Refining an antibody Fv against a phage Dps protein

The target is a Dps DNA-binding ferritin-like protein from an uncultured Caudovirales phage.

Target sequence: MVTFTASIEQKADPVMDYVICLLNSVTTAHILHLSSRSYSQHKALEAFYTEIGDHVDDFVEAFQGKYGLLTKYPATADLFAEQDPIAYLEYLKTEVTTLRRADGFPQDSELQNITDEIMQLIDSTLYKLKFLA

Starting Fv, numbered sequentially along each chain: VH: DVQLQESGPSLVKPSQTLSLTCSVTGDSSSIIRLSWIRKFPGNRLEYMGYVKRSGDPYYNPSLKSRISITRDTSKNQYYLDLNSVTTEDTATYYCANYFLDYWGQGTLVTVSA VL: DIVLTQSPATLSVTPGNSVSLSCRASQSVDSRLHWYQQKSHESPRLLIKFASRRLSGIPSRFSGSGSGTDFTLSINSVETEDFGMYFCQQRESKPLTFGGGTKLEIK

Predicted complex (target, then binder):
């Protein structure tokens, strides 16, 4: 039995967690796009993974230009087998919201502006997934 | 925070090249793309393009091959060149960040014989 | 290019009254519509981003609404410092485009 205290002592780097979460979203959204049985969701997910990678690049490059290189990228991607694209995008929304406010996450206006673009893309994609047929 | 300031000539003759400089001070390392915008007489605004930190540009198709936006990282300066100007290029020129929440003060450039 | 049509072109108002400024897009811009104020001899100032998110330091009398193609900037109880030009701007599609502006002036 793993206790709550043991989990807390494994503090994450919120910037690395943010970047990895979003990099993983490119592949995960692509997989959800390929397994979609809804044409409208197929197109919404394609638009998402096509655009999100550019935002991640913008963030990482701006961050590294100010704070130095991010290192220790994982050697493997731990992709979720989530079958519900709405649930996945809601998970992403929660992760981005939480991590952007975490201690150790930069509050520079340009980095927060990039995160606003990412959040808007997530929200726009959720709208398309939920309400367009 | 970042501060932006445009500089360059206020008068350019038709058919010549309009050349402007944007000087960046403050937290210049956080600029991901530096934009140029112009405001014509009559208050119409036009987004001209940007250049990324990498040097890769984007140009508004309306300006096509007439425009060049470049940077010099050692000087924290960005440059706008607009070739073959006409009197219709008379405008106030601004540099701004990509998100358009930081703007320079603007510089009026008049194109006249 | 996405065309943004602002109306009215000029809006005359007595201070203390409320106004609404319209911006209509030629195609959907989702919520990637932003509002700027520009007073005489000043650079544009971002007021509202993503249709409805007021920036820090912007008075609460400013608010934005809309999505898709129809957007509104509302100013509740206009003050004398509010007179000037107002522009909408979209970031959905390149090139980024601005509306033609609404001039807010004293009646």
């Amino acid at each position: 039995m793993v206790t709550f205290t043991a989990s807390i002592e494994q503090k994450a780097d919120p910037v690395m967690d943010y970047v990895i979460c979003l990099l993983n979203s490119v592949t995960t959204a692509h997989i959800l796009h390929l397994s979609s049985r809804s044409y409208s969701q197929h197109k919404a997910l394609e638009a998402f993974y096509t655009e999100i990678g550019d935002h991640v690049d913008d963030f990482v490059e701006a961050f590294q230009g100010k704070y130095g290189l991010l290192t220790k990228y994982p050697a493997t991607a731990d992709l979720f087998a989530e079958q519900d694209p709405i649930a996945y995008l809601e998970y992403l929304k929660t992760e981005v919201t939480t991590l952007r406010r975490a201690d150790g996450f930069p509050q520079d206006s340009e980095l927060q502006n990039i995160t606003d673009e990412i959040m808007q893309l997530i929200d726009s994609t959720l709208y398309k997934l939920k309400f367009l047929a | 925070d970042v501060q932006l300031q445009e500089s360059g000539p206020s008068l350019v003759k038709p058919s010549q090249t309009l050349s402007l400089t944007c000087s960046v001070t403050g937290d210049s390392s956080s600029i991901i793309r530096l934009s140029w915008i112009r405001k014509f007489p009559g208050n119409r605004l036009e987004y001209m393009g940007y250049v990324k930190r990498s040097g890769d540009p984007y140009y508004n198709p309306s300006l096509k091959s007439r425009i060049s936006i470049t940077r010099d990282t050692s000087k924290n300066q960005y440059y706008l060149d607009l070739n073959s100007v006409t009197t219709e290029d008379t405008a106030t020129y601004y540099c701004a960040n990509y998100f358009l929440d930081y703007w320079g003060q603007g510089t009026l450039v008049t194109v006249s014989a | 290019d996405i065309v943004l049509t602002q109306s009215p072109a000029t809006l005359s108002v007595t201070p203390g009254n409320s106004v609404s400024l319209s911006c209509r897009a030629s195609q959907s811009v989702d919520s990637r519509l932003h509002w700027y104020q520009q007073k005489s001899h000043e650079s544009p100032r971002l007021l509202i981003k993503f249709a409805s998110r007021r920036l820090s330091g912007i008075p609460s009398r400013f608010s934005g609404s809309g999505s898709g193609t129809d957007f509104t900037l509302s100013i509740n109880s206009v003050e004398t410092e509010d007179f000037g030009m107002y522009f909408c701007q979209q970031r959905e599609s390149k090139p980024l485009t601005f509306g033609g502006g609404t001039k807010l002036e004293i009646k």

Every structure and outcome below is a computed prediction, plausible but untested by experiment.

1. Problem: How does a variant with heavy-chain S29D and light-chain S28L and D30V bind compared with the starting design? Solution: It is predicted to bind more tightly, and all three substitutions are carried forward. In CDR-L1, Val30 trades a hydrogen bond to target Ser124 for packing against Ser124 and Tyr127, and Leu28 reaches the same tyrosine. In CDR-H1, Asp29 only grazes the target, as the serine did, while nearby heavy-chain Lys52 gains a salt bridge to target Asp54. Covering the tyrosine ring with nonpolar side chains plausibly helps, though no substitution is tested alone.

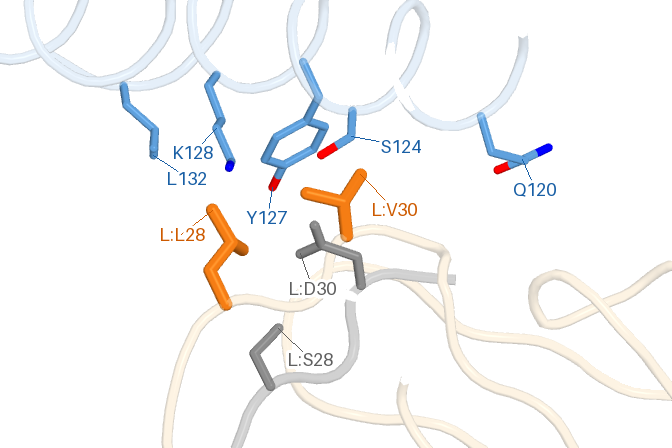
Light-chain D30V and S28L near target Ser124 and Tyr127, with old side chains in gray, new ones in orange and target residues in blue. Here and below, any dashes link polar atoms that lie close in one sampled model; the discussion ignores those that don't recur across predictions.

2. Problem: Do heavy-chain F99T and light-chain L28W make this a better binder? Solution: No, the prediction is a far worse one. In the best design so far, Phe99 of CDR-H3 rests against target Asn113, Ile114 and Glu117, and Leu28 against target Tyr127. The variant cannot be placed reliably, so its contacts are unknown. Threonine may be too small, or tryptophan too bulky.

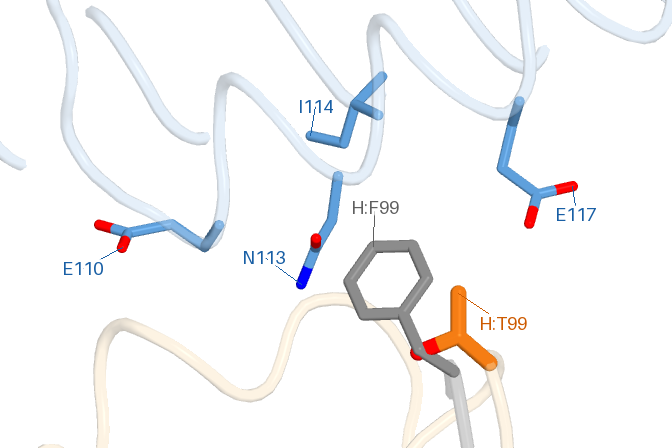
Heavy-chain F99T beside target Asn113, Ile114 and Glu117.

3. Problem: Do light-chain R32H and E92D undermine what the best design so far does well? Solution: Yes, they badly undermine predicted binding. Arg32 in CDR-L1 forms a salt bridge with target Glu51 and lies against Leu121, whereas histidine hydrogen-bonds to target Glu117 and leans on Gln120. In CDR-L3, Asp92 loses the glutamate's hydrogen bond to target Ser124 and salt bridge to Lys128. Both replacements are shorter, so reach probably matters alongside charge.

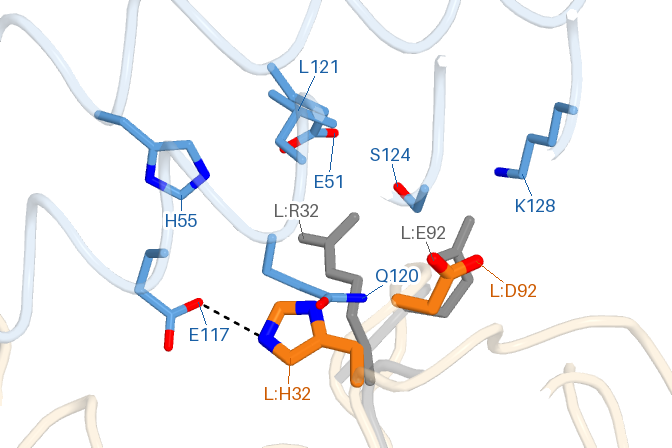
Light-chain R32H and E92D with target Glu51, Glu117, Ser124 and Lys128.

4. Problem: Can heavy-chain F99L with light-chain S31A and R32N be regarded as beneficial? Solution: No, the set is predicted to be highly detrimental, and no dependable binding mode emerges. It removes the Phe99 ring, the Ser31 hydroxyl that hydrogen-bonds to target Gln120, and the Arg32 charge that pairs with target Glu51. Any of these losses could contribute.

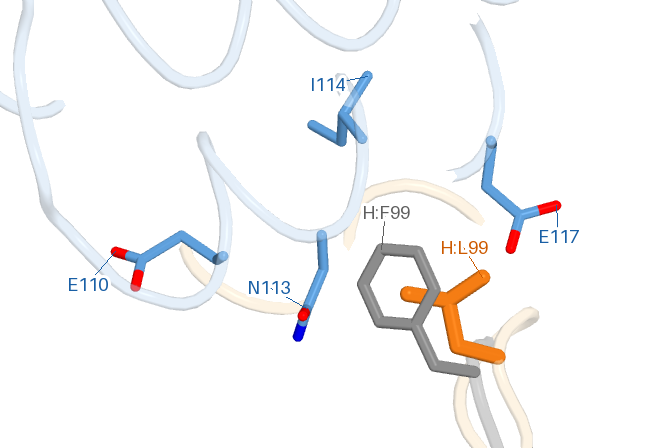
Heavy-chain F99L near target Asn113, Ile114 and Glu117.

5. Problem: How does the light-chain L55V variant bind compared with the best design so far? Solution: Its modelled binding is about the same, and leucine stays. Neither side chain at this CDR-L2 position makes lasting contact with the target, which probably explains the indifference.

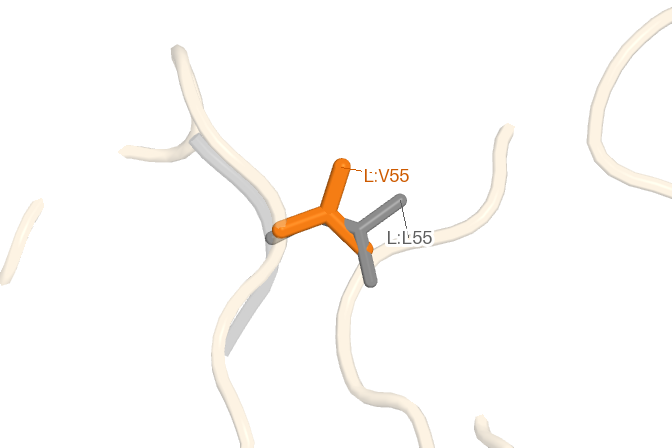
Light-chain L55V, with no target residue close enough to show.

6. Problem: Do heavy-chain S30G and Y98K make a better binder? Solution: No, a worse one is predicted. In CDR-H3, Tyr98 only brushes target His55, while lysine forms a salt bridge with target Asp58. However, Gly30 in CDR-H1 gives up the serine's contact with target Glu110, and heavy-chain Asp27 loses its salt bridge to target Lys66. The new charge pair apparently cannot make up for a loosened CDR-H1.

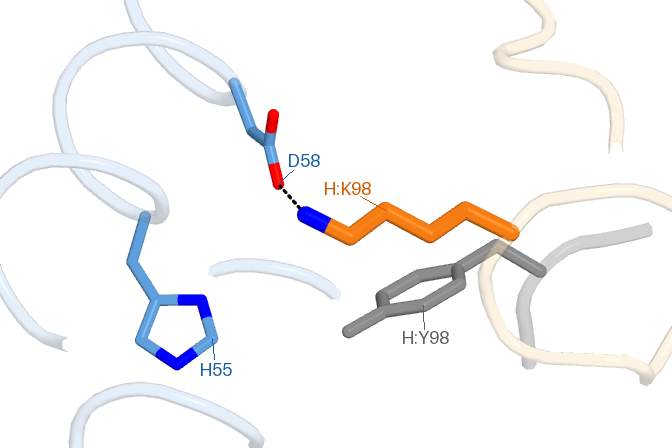
Heavy-chain Y98K beside target His55 and Asp58.

7. Problem: Do heavy-chain D29G and light-chain R32L undermine the best design so far? Solution: Yes, the predicted setback is large, and the complex is too uncertain to read. Asp29 sits at the fringe, near target Lys66 and Glu110, so losing the Arg32 salt bridge to target Glu51 seems the likelier cause. Glycine could also make CDR-H1 too flexible.

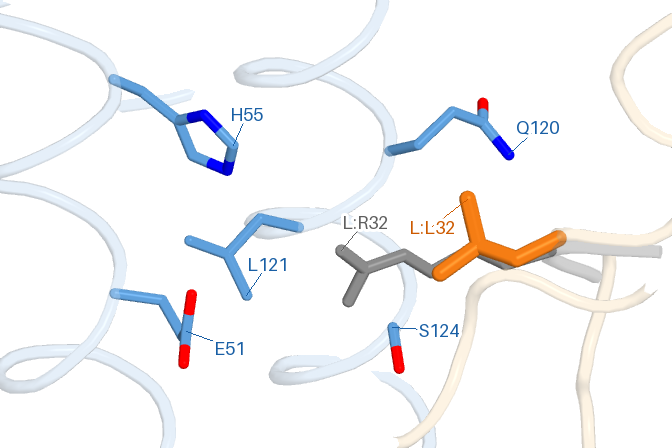
Light-chain R32L with target Glu51, Gln120 and Leu121.

8. Problem: Are heavy-chain I32V and light-chain F50A beneficial for engaging the target? Solution: Yes, they are predicted to be beneficial, and both are kept. Val32 in CDR-H1 preserves the isoleucine's packing against target Asp58, Glu110 and Ile114. Ala50 in CDR-L2 still meets target Gln120 but gives up Asp116 and Glu117. Light-chain Lys49 gains a hydrogen bond to target Asn113, while light-chain Ser31 loses its bond to Gln120. Removing a bulky ring from acidic neighbours may ease the fit, but the credit belongs to the pair.

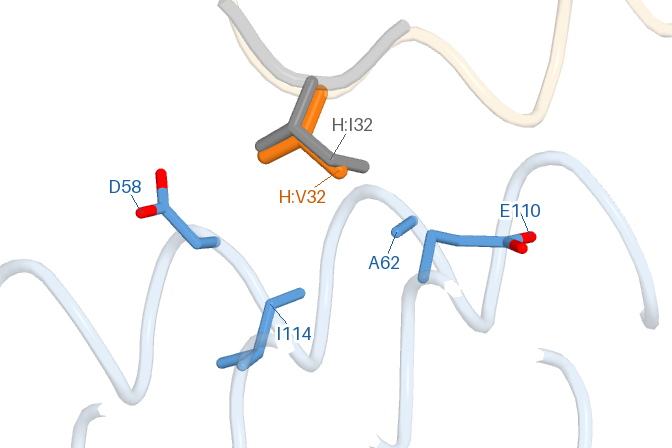
Heavy-chain I32V among target Asp58, Ala62, Glu110 and Ile114.

9. Problem: How does a variant with heavy-chain K52Y, R53D and F99H compare with the best design so far? Solution: It is expected to bind far more weakly, and its position on the target is unresolved. In CDR-H2, Tyr52 cannot reproduce the lysine's salt bridge to target Asp54, and Asp53 would bring negative charge near target Glu61. His99 also offers a more polar ring where phenylalanine meets target Ile114. All three could hurt.

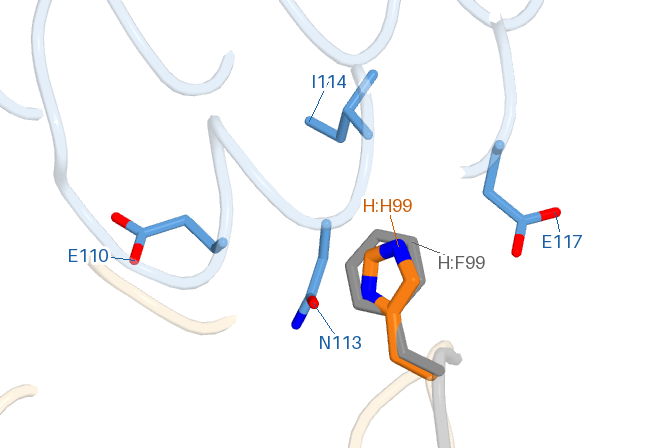
Heavy-chain F99H, laid onto the earlier design's pose, near target Asn113, Ile114 and Glu117.

10. Problem: Do heavy-chain F99I and light-chain R53G and R91Y improve the binder? Solution: No, it is computed to be far worse. Ile99 still touches target Asn113 and Glu117 but misses Ile114. Gly53 in CDR-L2 drops a salt bridge to target Asp116, and Tyr91 in CDR-L3 replaces the salt bridge to Glu117 with simple packing. Stripping positive charge from opposite this acidic helix probably adds to the cost.

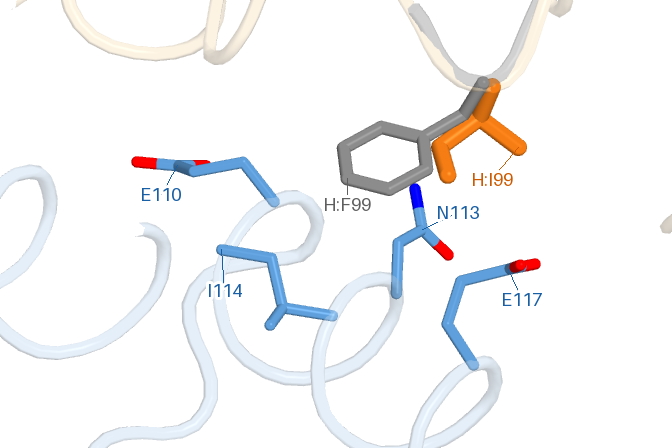
Heavy-chain F99I with target Asn113, Ile114 and Glu117.

11. Problem: Do heavy-chain D27S and F99P undermine the existing interface? Solution: Yes, they weaken predicted binding. Ser27 in CDR-H1 loses the salt bridge to target Lys66, although it also removes a negative charge near target Glu110. Pro99 retains only target Glu117, and heavy-chain Val32 slips off Glu110 and Ile114. Uncovering that hydrophobic isoleucine may be part of the penalty.

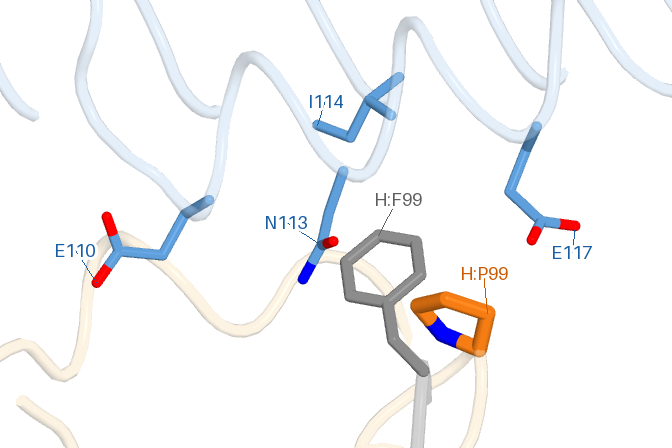
Heavy-chain F99P beside target Asn113, Ile114 and Glu117.

12. Problem: Can heavy-chain F99N and light-chain R53L be considered beneficial? Solution: No, they are predicted to be detrimental. Small, polar Asn99 merely skims the patch that phenylalanine covers, and Leu53 cannot form the arginine's salt bridge to target Asp116. Gains elsewhere, including a hydrogen bond from heavy-chain Arg53 to the backbone of target Glu61, appear insufficient.

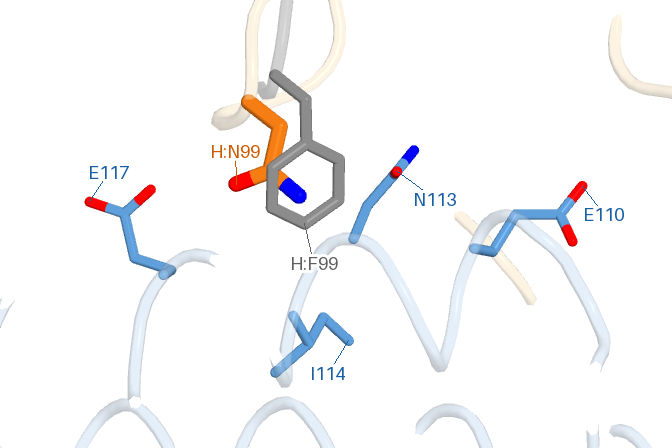
Heavy-chain F99N near target Asn113, Ile114 and Glu117.

13. Problem: How does the light-chain L96F variant bind compared with the best design so far? Solution: It is predicted to bind more tightly, and the substitution is carried forward. Neither residue at this CDR-L3 position steadily touches the target, so contacts do not explain the gain. The larger ring might support the neighbouring loops from within the Fv.

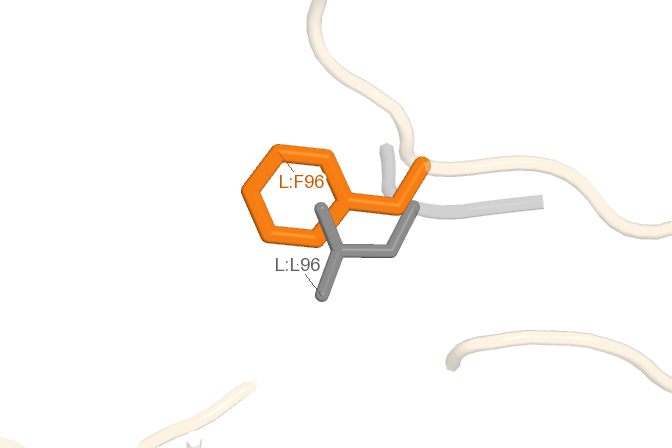
Light-chain L96F, with no target residue near enough to draw.

14. Problem: Do heavy-chain D27W and light-chain K49N make a better binder? Solution: No, a far worse one is predicted. Trp27 spreads across target Lys66, Asp108, Glu110 and Leu111 but forfeits the salt bridge to Lys66. In the light-chain framework, Asn49 loses the lysine's salt bridge to target Asp116 and hydrogen bond to Asn113. Broader packing seems a poor exchange for these polar pairings.

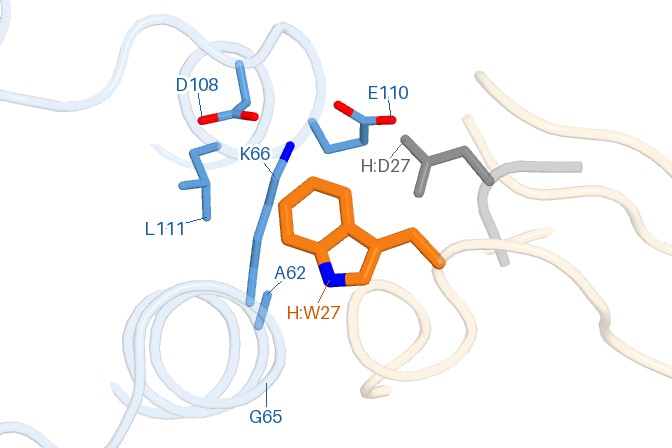
Heavy-chain D27W with target Lys66, Asp108, Glu110 and Leu111.

15. Problem: Do light-chain L28S, R32Y and E92D undermine the best design so far? Solution: Yes, predicted binding suffers greatly, with no trustworthy complex to inspect. The original side chains pack against target Tyr127 and form salt bridges with Glu51 and Lys128, respectively. A small serine, a neutral tyrosine and a shorter acid probably serve those roles poorly.

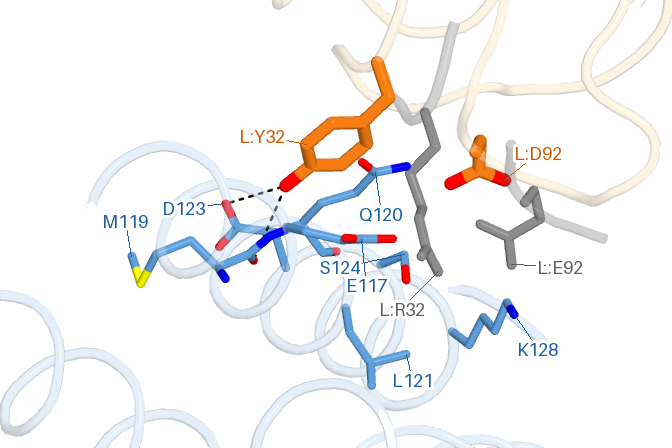
Light-chain R32Y and E92D near target Gln120, Leu121, Ser124 and Lys128.

16. Problem: Are heavy-chain S54T and D101N beneficial for engagement? Solution: No, their computed effect is detrimental. Thr54 in CDR-H2 just grazes target Glu61, where serine has no stable contact. Asn101 in CDR-H3 loses the aspartate's hydrogen bond to target Asn113, although heavy-chain Asn97 gains one to Glu110. The charged aspartate may be the better acceptor, but its effect is not isolated.

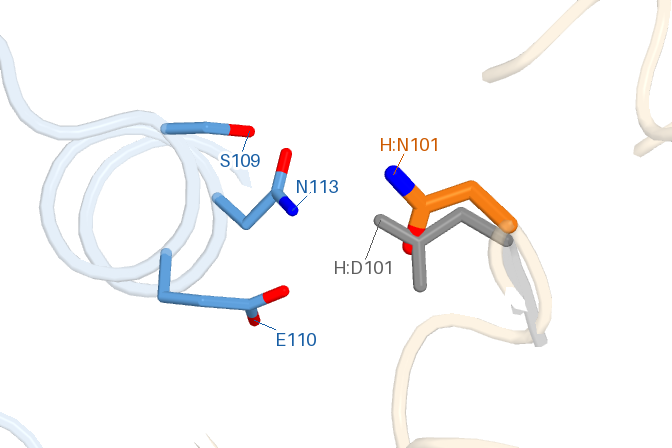
Heavy-chain D101N beside target Ser109, Glu110 and Asn113.

17. Problem: How does the heavy-chain R33P variant bind compared with the best design so far? Solution: It is predicted to bind far more weakly, and no convincing placement is found. Arg33 in CDR-H1 forms a salt bridge with target Asp58. Proline both removes that charge and constrains the backbone, and either could explain the drop.

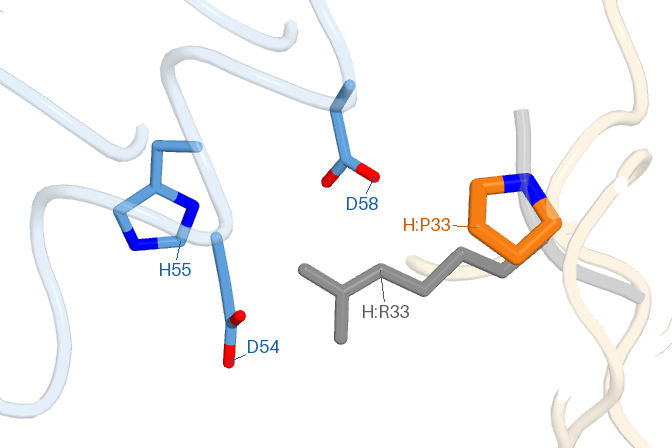
Heavy-chain R33P, laid onto the earlier design's pose, with target Asp54, His55 and Asp58.

The best design overall comes from trial 13 and is predicted to bind far better than the start. It carries heavy-chain S29D and I32V with light-chain S28L, D30V, F50A and L96F.

Final sequence: VH: DVQLQESGPSLVKPSQTLSLTCSVTGDSDSIVRLSWIRKFPGNRLEYMGYVKRSGDPYYNPSLKSRISITRDTSKNQYYLDLNSVTTEDTATYYCANYFLDYWGQGTLVTVSA VL: DIVLTQSPATLSVTPGNSVSLSCRASQLVVSRLHWYQQKSHESPRLLIKAASRRLSGIPSRFSGSGSGTDFTLSINSVETEDFGMYFCQQRESKPFTFGGGTKLEIK

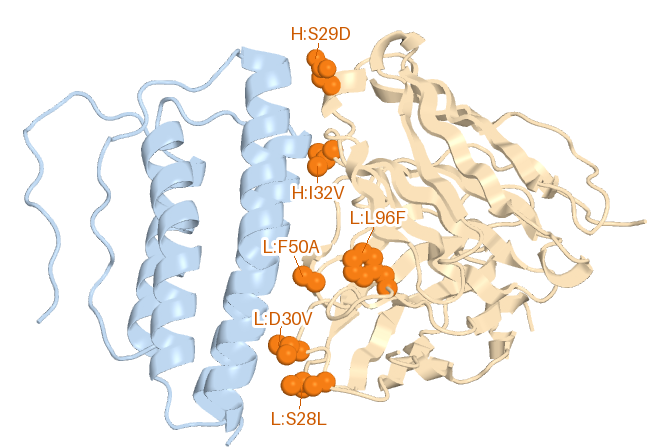
The final complex, with the target in pale blue, the binder in pale orange and side chains that differ from the start as orange spheres.

Against this acidic, helical surface, the predictions favor long, positively charged side chains. Heavy-chain Arg33 and Lys52 pair with target Asp58 and Asp54. Light-chain Arg32 meets target Glu51, light-chain Lys49 and Arg53 meet Asp116, and light-chain Arg91 meets Glu117. Acids fit where they have partners: heavy-chain Asp27 and Asp101 with target Lys66 and Asn113, and light-chain Glu92 with target Lys128.

The predictions also favor nonpolar cover for target Ile114, from heavy-chain Phe99 and Val32, and for target Tyr127, from light-chain Leu28 and Val30. A small residue serves at light-chain position 50, and phenylalanine is preferred to leucine at light-chain position 96.

They argue against proline at heavy-chain position 33 and against trading established salt bridges for bulk. Every variant that replaces heavy-chain Phe99 or light-chain Arg32 also fares worse, so both look worth keeping, although neither is ever changed alone.